Designing a minibinder against a Strongyloidea C-type lectin domain-containing protein

The target was a C-type lectin domain-containing protein from Strongyloidea.

Target sequence: MTVYSTCLAFSVYFGTVANQENFADAEDECMRIGGHLPSISNAFENAAVQNAVQKLLGTNFGGKIIIGYSNLMNKGFTWSDGNPSKYTNWAPGEPVTAVGGVAWMDFLTGWWNTAAPLATSHFICALPSHRINC

Starting binder sequence: DLDDFDGIPQVRVDFVLRGNELTVTIYEYDEDGNLLSRTTYHYRVDDDPDTADEPESVTHELFDPDGNPTSVETWTRR

Predicted starting complex, target first:
């Protein structure tokens, strides 16, 4: 049997902005620098974002950051960068829809919680990079 | 138009999947673009969701501001 090697490779760059913002303003800031709030498609990406946050922000900012997942239009949660992924990592009891539907990540645990749309937190921006050829 | 981004990322993450082997490499840079750390996670990706988050091995490398390696630590799952 001949097995063809397959290789899927890509890079994502994360950068910090030294502000605290609500979801919409954070996404606007990320877009201004050519990126978006992070999207997350699987457990490996969740761990990578969690790690990047710890490197960029440390743990002194209360342990939570804004991610690009929201239900601001009340039509279900979607990623601000248009990622169609259905992956979630909600903490037990989440999402709490009465809170109004943006997602924050607890970067100590990797679990997600809902937060109010106008609540402010730190955030990182995900910037696309080139694909890696195999 | 207006581009205030200096173009130097502070963290890069590479995902490389070859067959069932996933390598995730996380590069941390200072604001001048010098490499501070590199952490490499090796995963065996299979159909078992209970092992999806636990790497087969992790290598963590630190660098001084001049780019010289200062430490290497490796963890391997038994």

All structures and binding effects described here were predicted by a model, and none was measured in an experiment.

1. With D4P, predicted affinity rose over that of the starting design. In a binder loop, D4 had made no stable contact with the target, whereas P4 rested against target I33 and L127. A nonpolar ring probably suited these hydrophobic side chains better than a carboxylate did. This candidate became the working design.

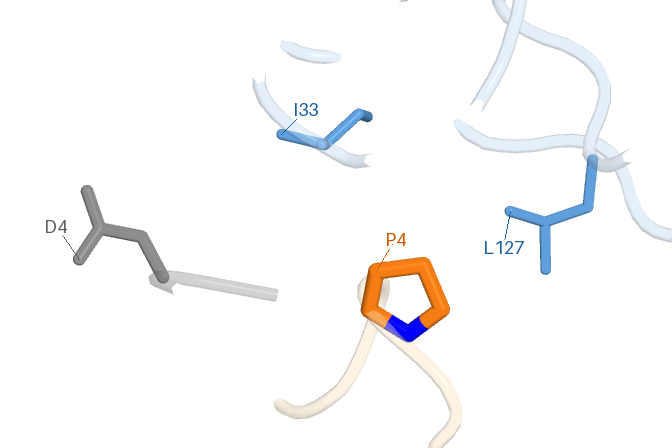
D4P near target I33 and L127, with the old binder laid onto the new pose, the old side chain gray, the new one orange and target residues blue. Here and below, any dashes link polar atoms that lie close in one sampled model; a bond that most other predictions lack is treated as absent in the text.

2. Q10W left the prediction about level, and the working design stayed as it was. In the binder's first strand, Q10 had lain against target Y13, while W10 lay against target V12. Nearby, binder V11 switched its backbone hydrogen bond from target F14 to Y13. The larger side chain seemed to rearrange contacts without a net benefit.

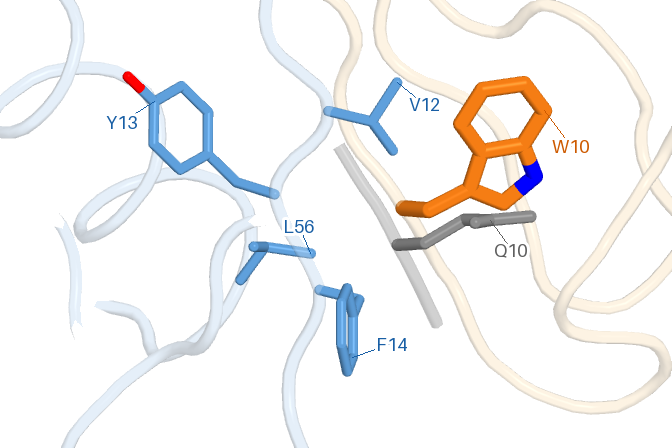
Q10W with target V12, Y13, F14 and L56.

3. The L22M candidate came out behind in the prediction and was dropped. Both side chains reached target F44 from the binder's second strand, although binder R18 lost its hydrogen bond to the backbone of target C134. Branched leucine may have fitted the aromatic ring better than flexible methionine, but the local contacts did not explain the difference.

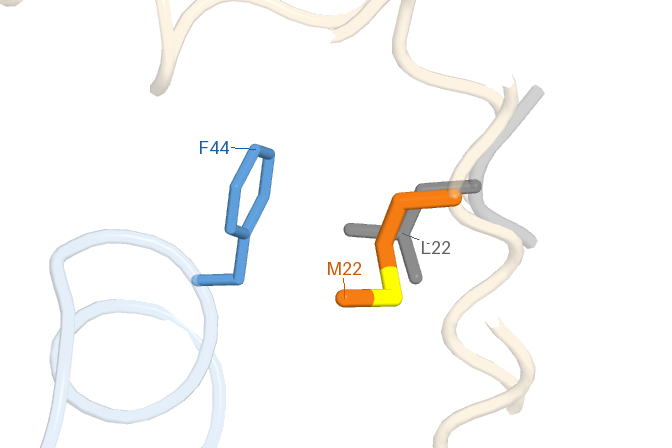
L22M beside target F44.

4. L17M/R18N was expected to be a weaker binder than the working design. In the binder's first strand, L17 had packed against target L8 and shared a backbone hydrogen bond with it, while R18 had engaged target C7 and C134. M17 only grazed target T6 and C7, and N18 only T6. This end of the strand appeared to loosen, though neither mutation could be blamed individually.

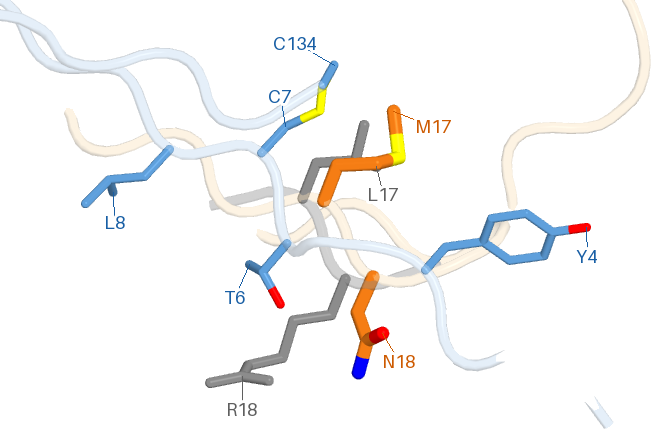
L17M/R18N with target Y4, T6, C7, L8 and C134.

5. V11D made predicted affinity fall sharply. Binder V11, in the first strand, had formed a backbone hydrogen bond with target F14 and nestled against A52, K55 and L56 of a target helix. The model could not place the candidate reliably. A likely reason was the cost of burying a charge on this largely nonpolar surface.

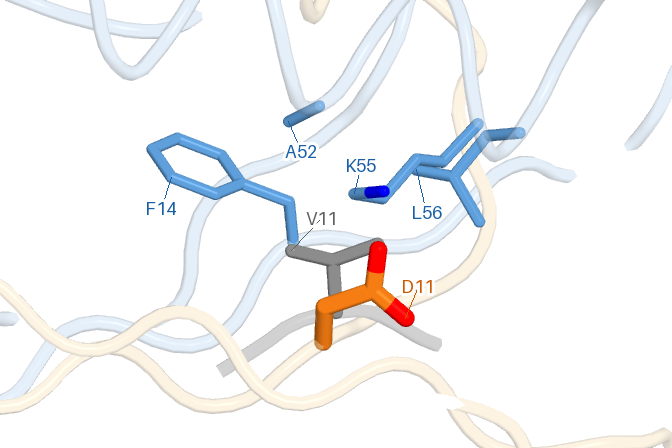
V11D laid onto the earlier design's pose, with target F14, A52, K55 and L56.

6. The I26Q candidate was far less likely to bind, by the model. From the binder's second strand, I26 had leaned on target N51 and K55, and with glutamine no dependable pose emerged. Although both target residues are polar, their side chains contain nonpolar carbons, which isoleucine may have covered particularly well.

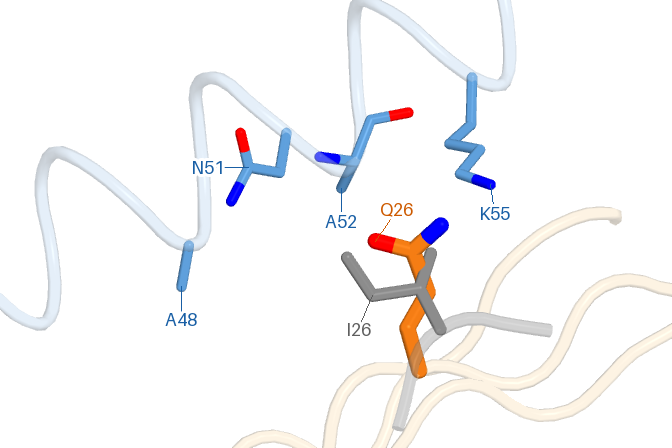
I26Q with target A48, N51, A52 and K55.

7. P9D/Y41K was far inferior by the score. The binder's loop residue P9 had only brushed target G15, T16 and L56, while its third-strand Y41 had hydrogen-bonded to target N51. The predicted complex was too uncertain for new contacts to be read, and this comparison could not separate the two mutations.

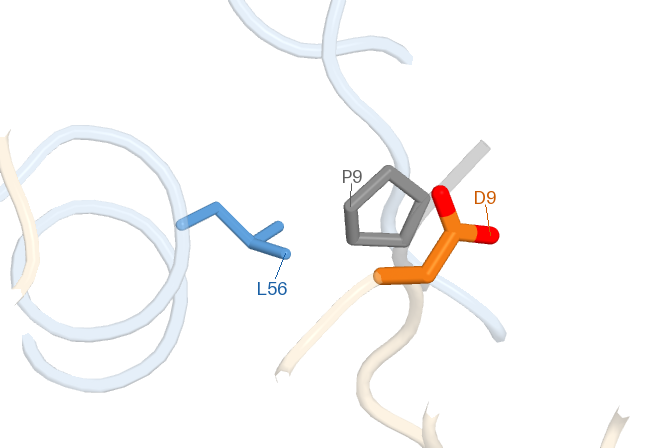
P9D near target L56.

8. L17F/E28D came out far behind in the prediction, with no trustworthy pose. Binder L17 had paired with target L8, and binder E28, in the second strand, had lain against target K55. Phenylalanine adds bulk and aspartate shortens reach, so either could have disturbed the fit despite preserving the general chemistry.

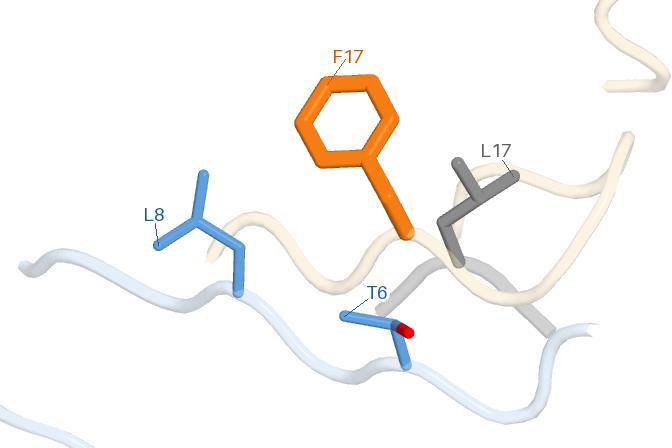
L17F with target T6 and L8.

9. For A52E, predicted affinity fell steeply. The binder's A52, in a loop, had sat against target A43 and F44, but glutamate found no lasting contact, and binder L17 also lost its packing against target L8. A charged side chain was probably a poor match for the hydrophobic patch around target F44. The working design still carried only D4P.

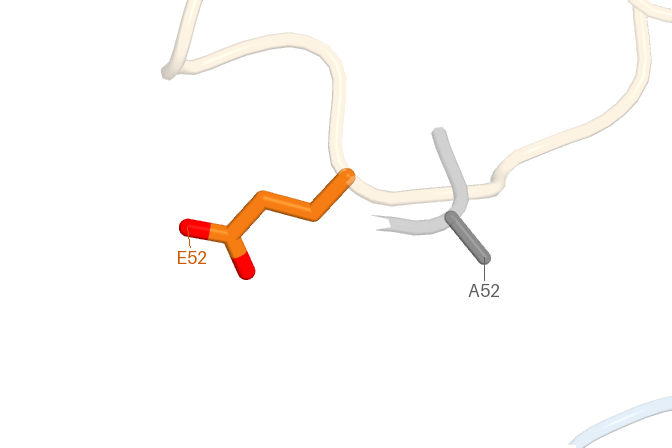
A52E with the old binder laid onto the new pose and no target residue close enough to be drawn.

10. P49L was expected to be a stronger binder. The binder's loop residue P49 had lacked any steady partner, whereas L49 packed against target N42 and F44 and made a backbone hydrogen bond with target A43. Leucine offers both a longer nonpolar side chain and the backbone NH that proline lacks, and either may have helped. Although some packing on target L8 and Y13 was lost, the working design became D4P/P49L.

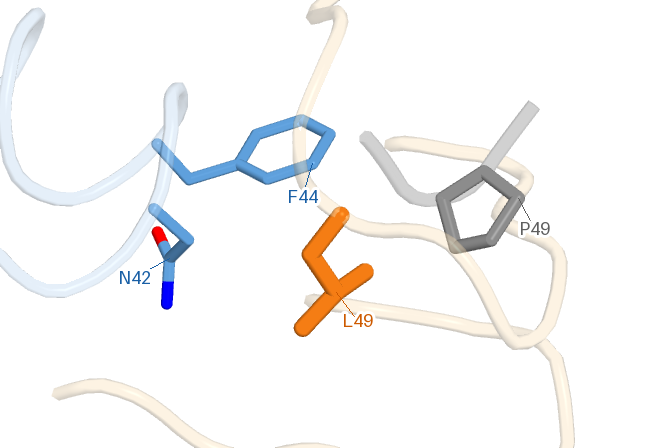
P49L with target N42 and F44.

11. By the model, R12M made binding much less likely. Binder R12, in the first strand, had lain along target Y13, and the methionine candidate could not be placed with confidence. Arginine can stack its flat, charged end on an aromatic ring and donate hydrogen bonds, so a long side chain alone was perhaps insufficient.

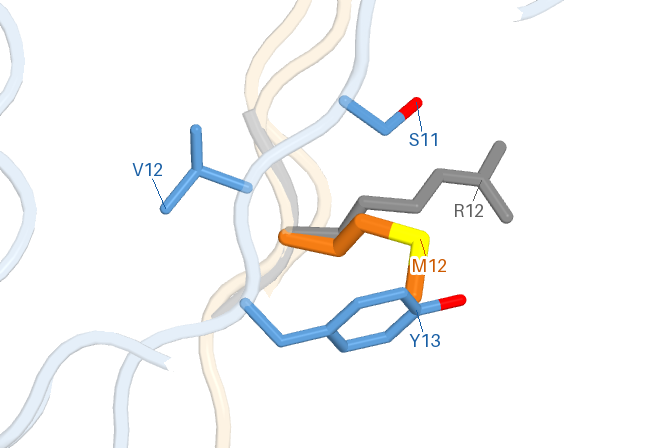
R12M laid onto the earlier design's pose, with target S11, V12 and Y13.

12. R18F was much inferior to the working design by the score. Binder R18 had packed against target C7 and hydrogen-bonded to the backbone of target C134, and its replacement left no reliable pose. A rigid aromatic ring presumably could not reproduce the flexible reach and polar tip of arginine.

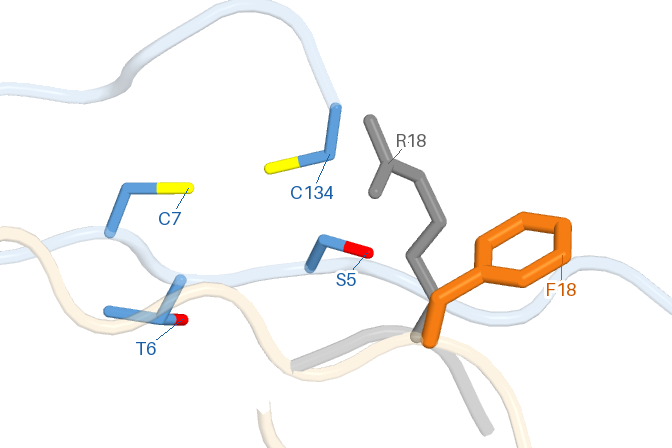
R18F with target S5, T6, C7 and C134.

13. Predicted affinity fell a long way with L22F/S37D. Binder F22 still met target F44, as leucine had, and D37 in the binder's third strand formed a salt bridge with target K55, which serine had scarcely reached. These contacts did not account for the loss, and neither mutation was isolated. A new salt bridge was thus no guarantee of a better prediction.

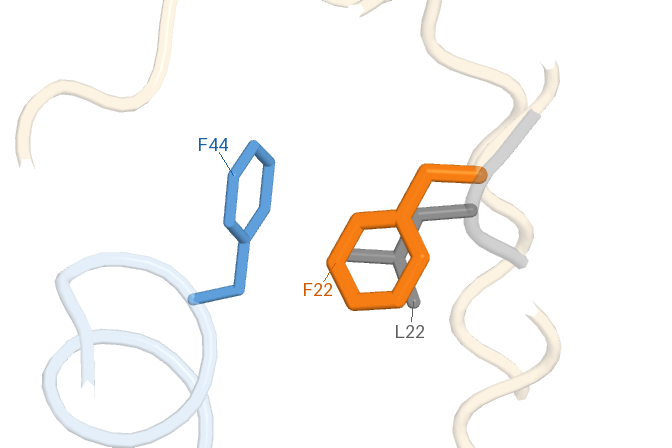
L22F beside target F44.

14. Q10M/A52L came out ahead in the prediction. In the working design, binder Q10 had only skimmed target Y13, F14 and L56, whereas M10 settled against Y13. Binder L52 kept alanine's contact with target F44 and exchanged target A43 for A47. Added hydrophobic packing was a plausible cause at either site, but the credit could not be divided. Both mutations joined D4P/P49L in the working design.

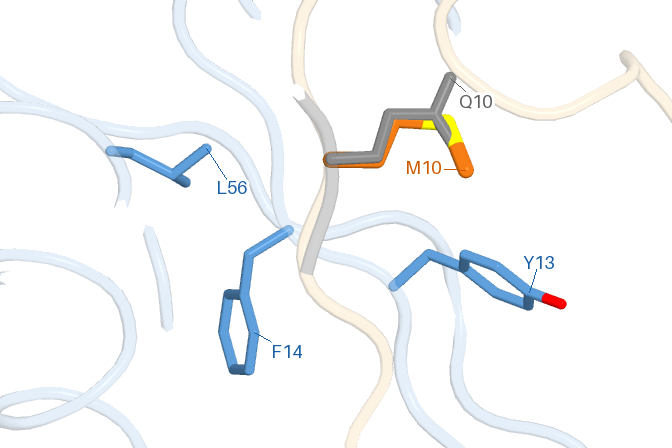
Q10M with target Y13, F14 and L56.

15. I26F/E28Q was expected to be a far weaker binder. Binder I26 had contacted target N51 and K55, while F26 lay against target A52, K55 and L56. Binder Q28 lost the contact that glutamate had made with target K55. The pose shifted, and binder V11 lost its packing against target A52 and K55, which suggested crowding along the helix, though either mutation could have contributed.

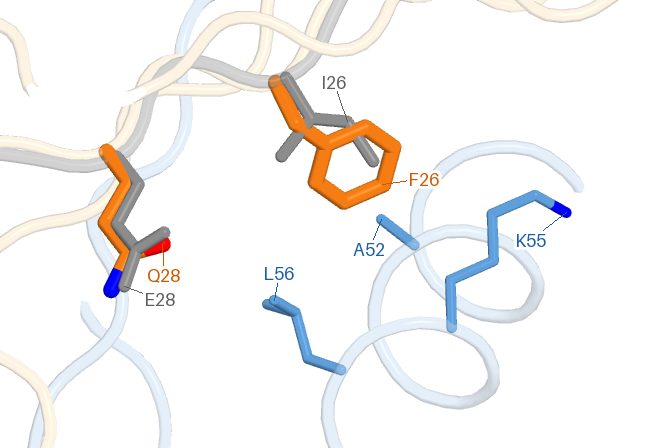
I26F/E28Q with target A52, K55 and L56, the old binder laid onto the new pose.

16. P9D on its own came out far behind in the prediction. Binder P9 had touched target F14, G15, T16 and L56 only lightly, yet the candidate had no convincing pose. Such faint contacts explained little; proline may have held the loop's shape, or the charge may have been unwelcome. P9D could therefore have sufficed for the loss in candidate 7, leaving the effect of Y41K unknown.

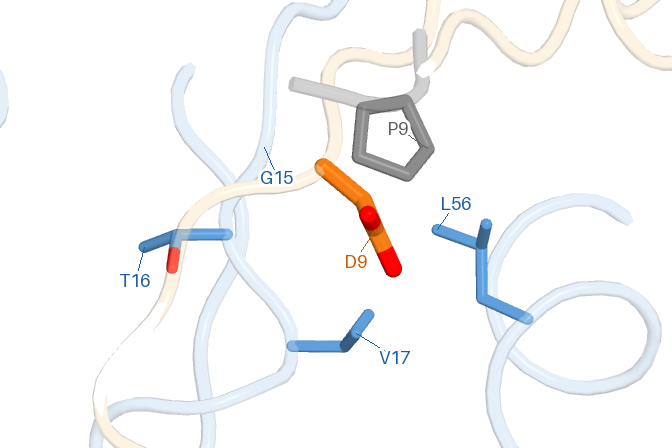
P9D with target G15, T16, V17 and L56.

17. With I26F alone, predicted affinity fell sharply. The ring again lay against target A52, K55 and L56, giving up isoleucine's contact with target N51, and binder V16 lost its packing against target A9. E28Q was therefore not needed for a large loss. Together with I26Q, this suggested that the position required a compact shape as well as nonpolar character.

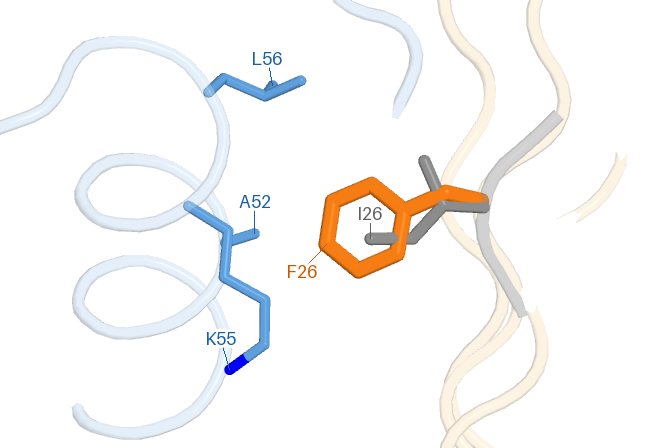
I26F with target A52, K55 and L56, the old binder laid onto the new pose.

18. The R18W candidate was less likely to bind, by the model, and was not kept. Binder R18 had rested on target C7, whereas W18 merely brushed target S5 and T6. Binder D14 also lost its hydrogen bond to target S11, and packing on target A9 and Y13 diminished. As with R18F, an aromatic ring seemed a poor substitute at this end of the strand.

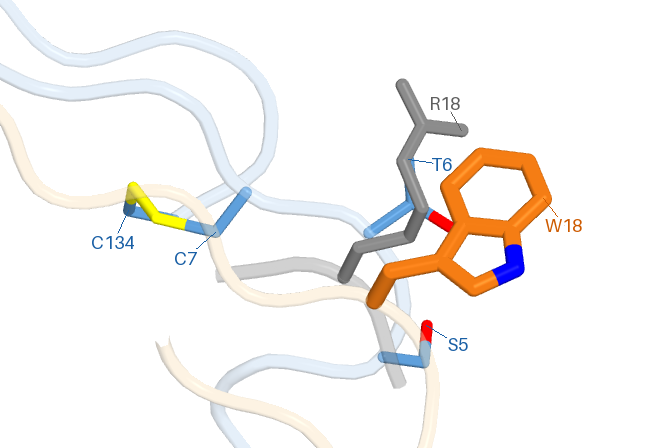
R18W with target S5, T6, C7 and C134.

The best design overall was candidate 14, carrying D4P/Q10M/P49L/A52L. It came out far ahead of the starting design in the prediction, and its interface was modelled with confidence.

Final binder sequence: DLDPFDGIPMVRVDFVLRGNELTVTIYEYDEDGNLLSRTTYHYRVDDDLDTLDEPESVTHELFDPDGNPTSVETWTRR

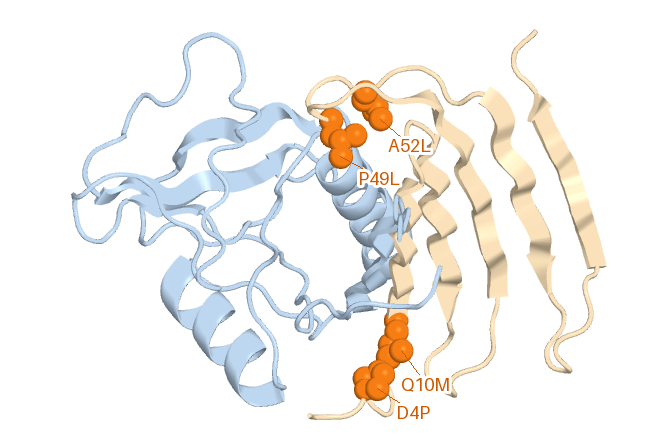
The whole final complex, with the target pale blue, the binder pale orange and the side chains that differ from the start as orange spheres.

Against this target, the predictions favored a binder strand paired along the target's own strand. Binder V11, V13, F15, L17 and G19 made backbone hydrogen bonds with target F14, V12, F10, L8 and T6, respectively. Along this strand, the favored design had a small hydrophobic side chain at 11, leucine at 17, and arginines at 12 and 18, against target Y13 and C7. Binder V13, D14 and F15 also made side-chain contacts but were never varied, while position 10 tolerated quite different residues.

On either side, the predictions favored well-fitted nonpolar packing. Binder leucines at 22, 49 and 52 gathered around target F44, together with binder Y43 and V45. Binder I26 rested on the target helix at N51 and K55. Binder P4 and M10 finished against target Y13, with binder F5 covering target I33 and L127, although M10 and L52 were assessed only as a pair.

The predictions argued against acidic residues at binder positions 9, 11 and 52, methionine at 12 or 22, aromatic rings at 18 or 26, and glutamine at 26. They favored preserving the paired strand and its close-fitting neighbors while adding nonpolar contacts from the binder's loops.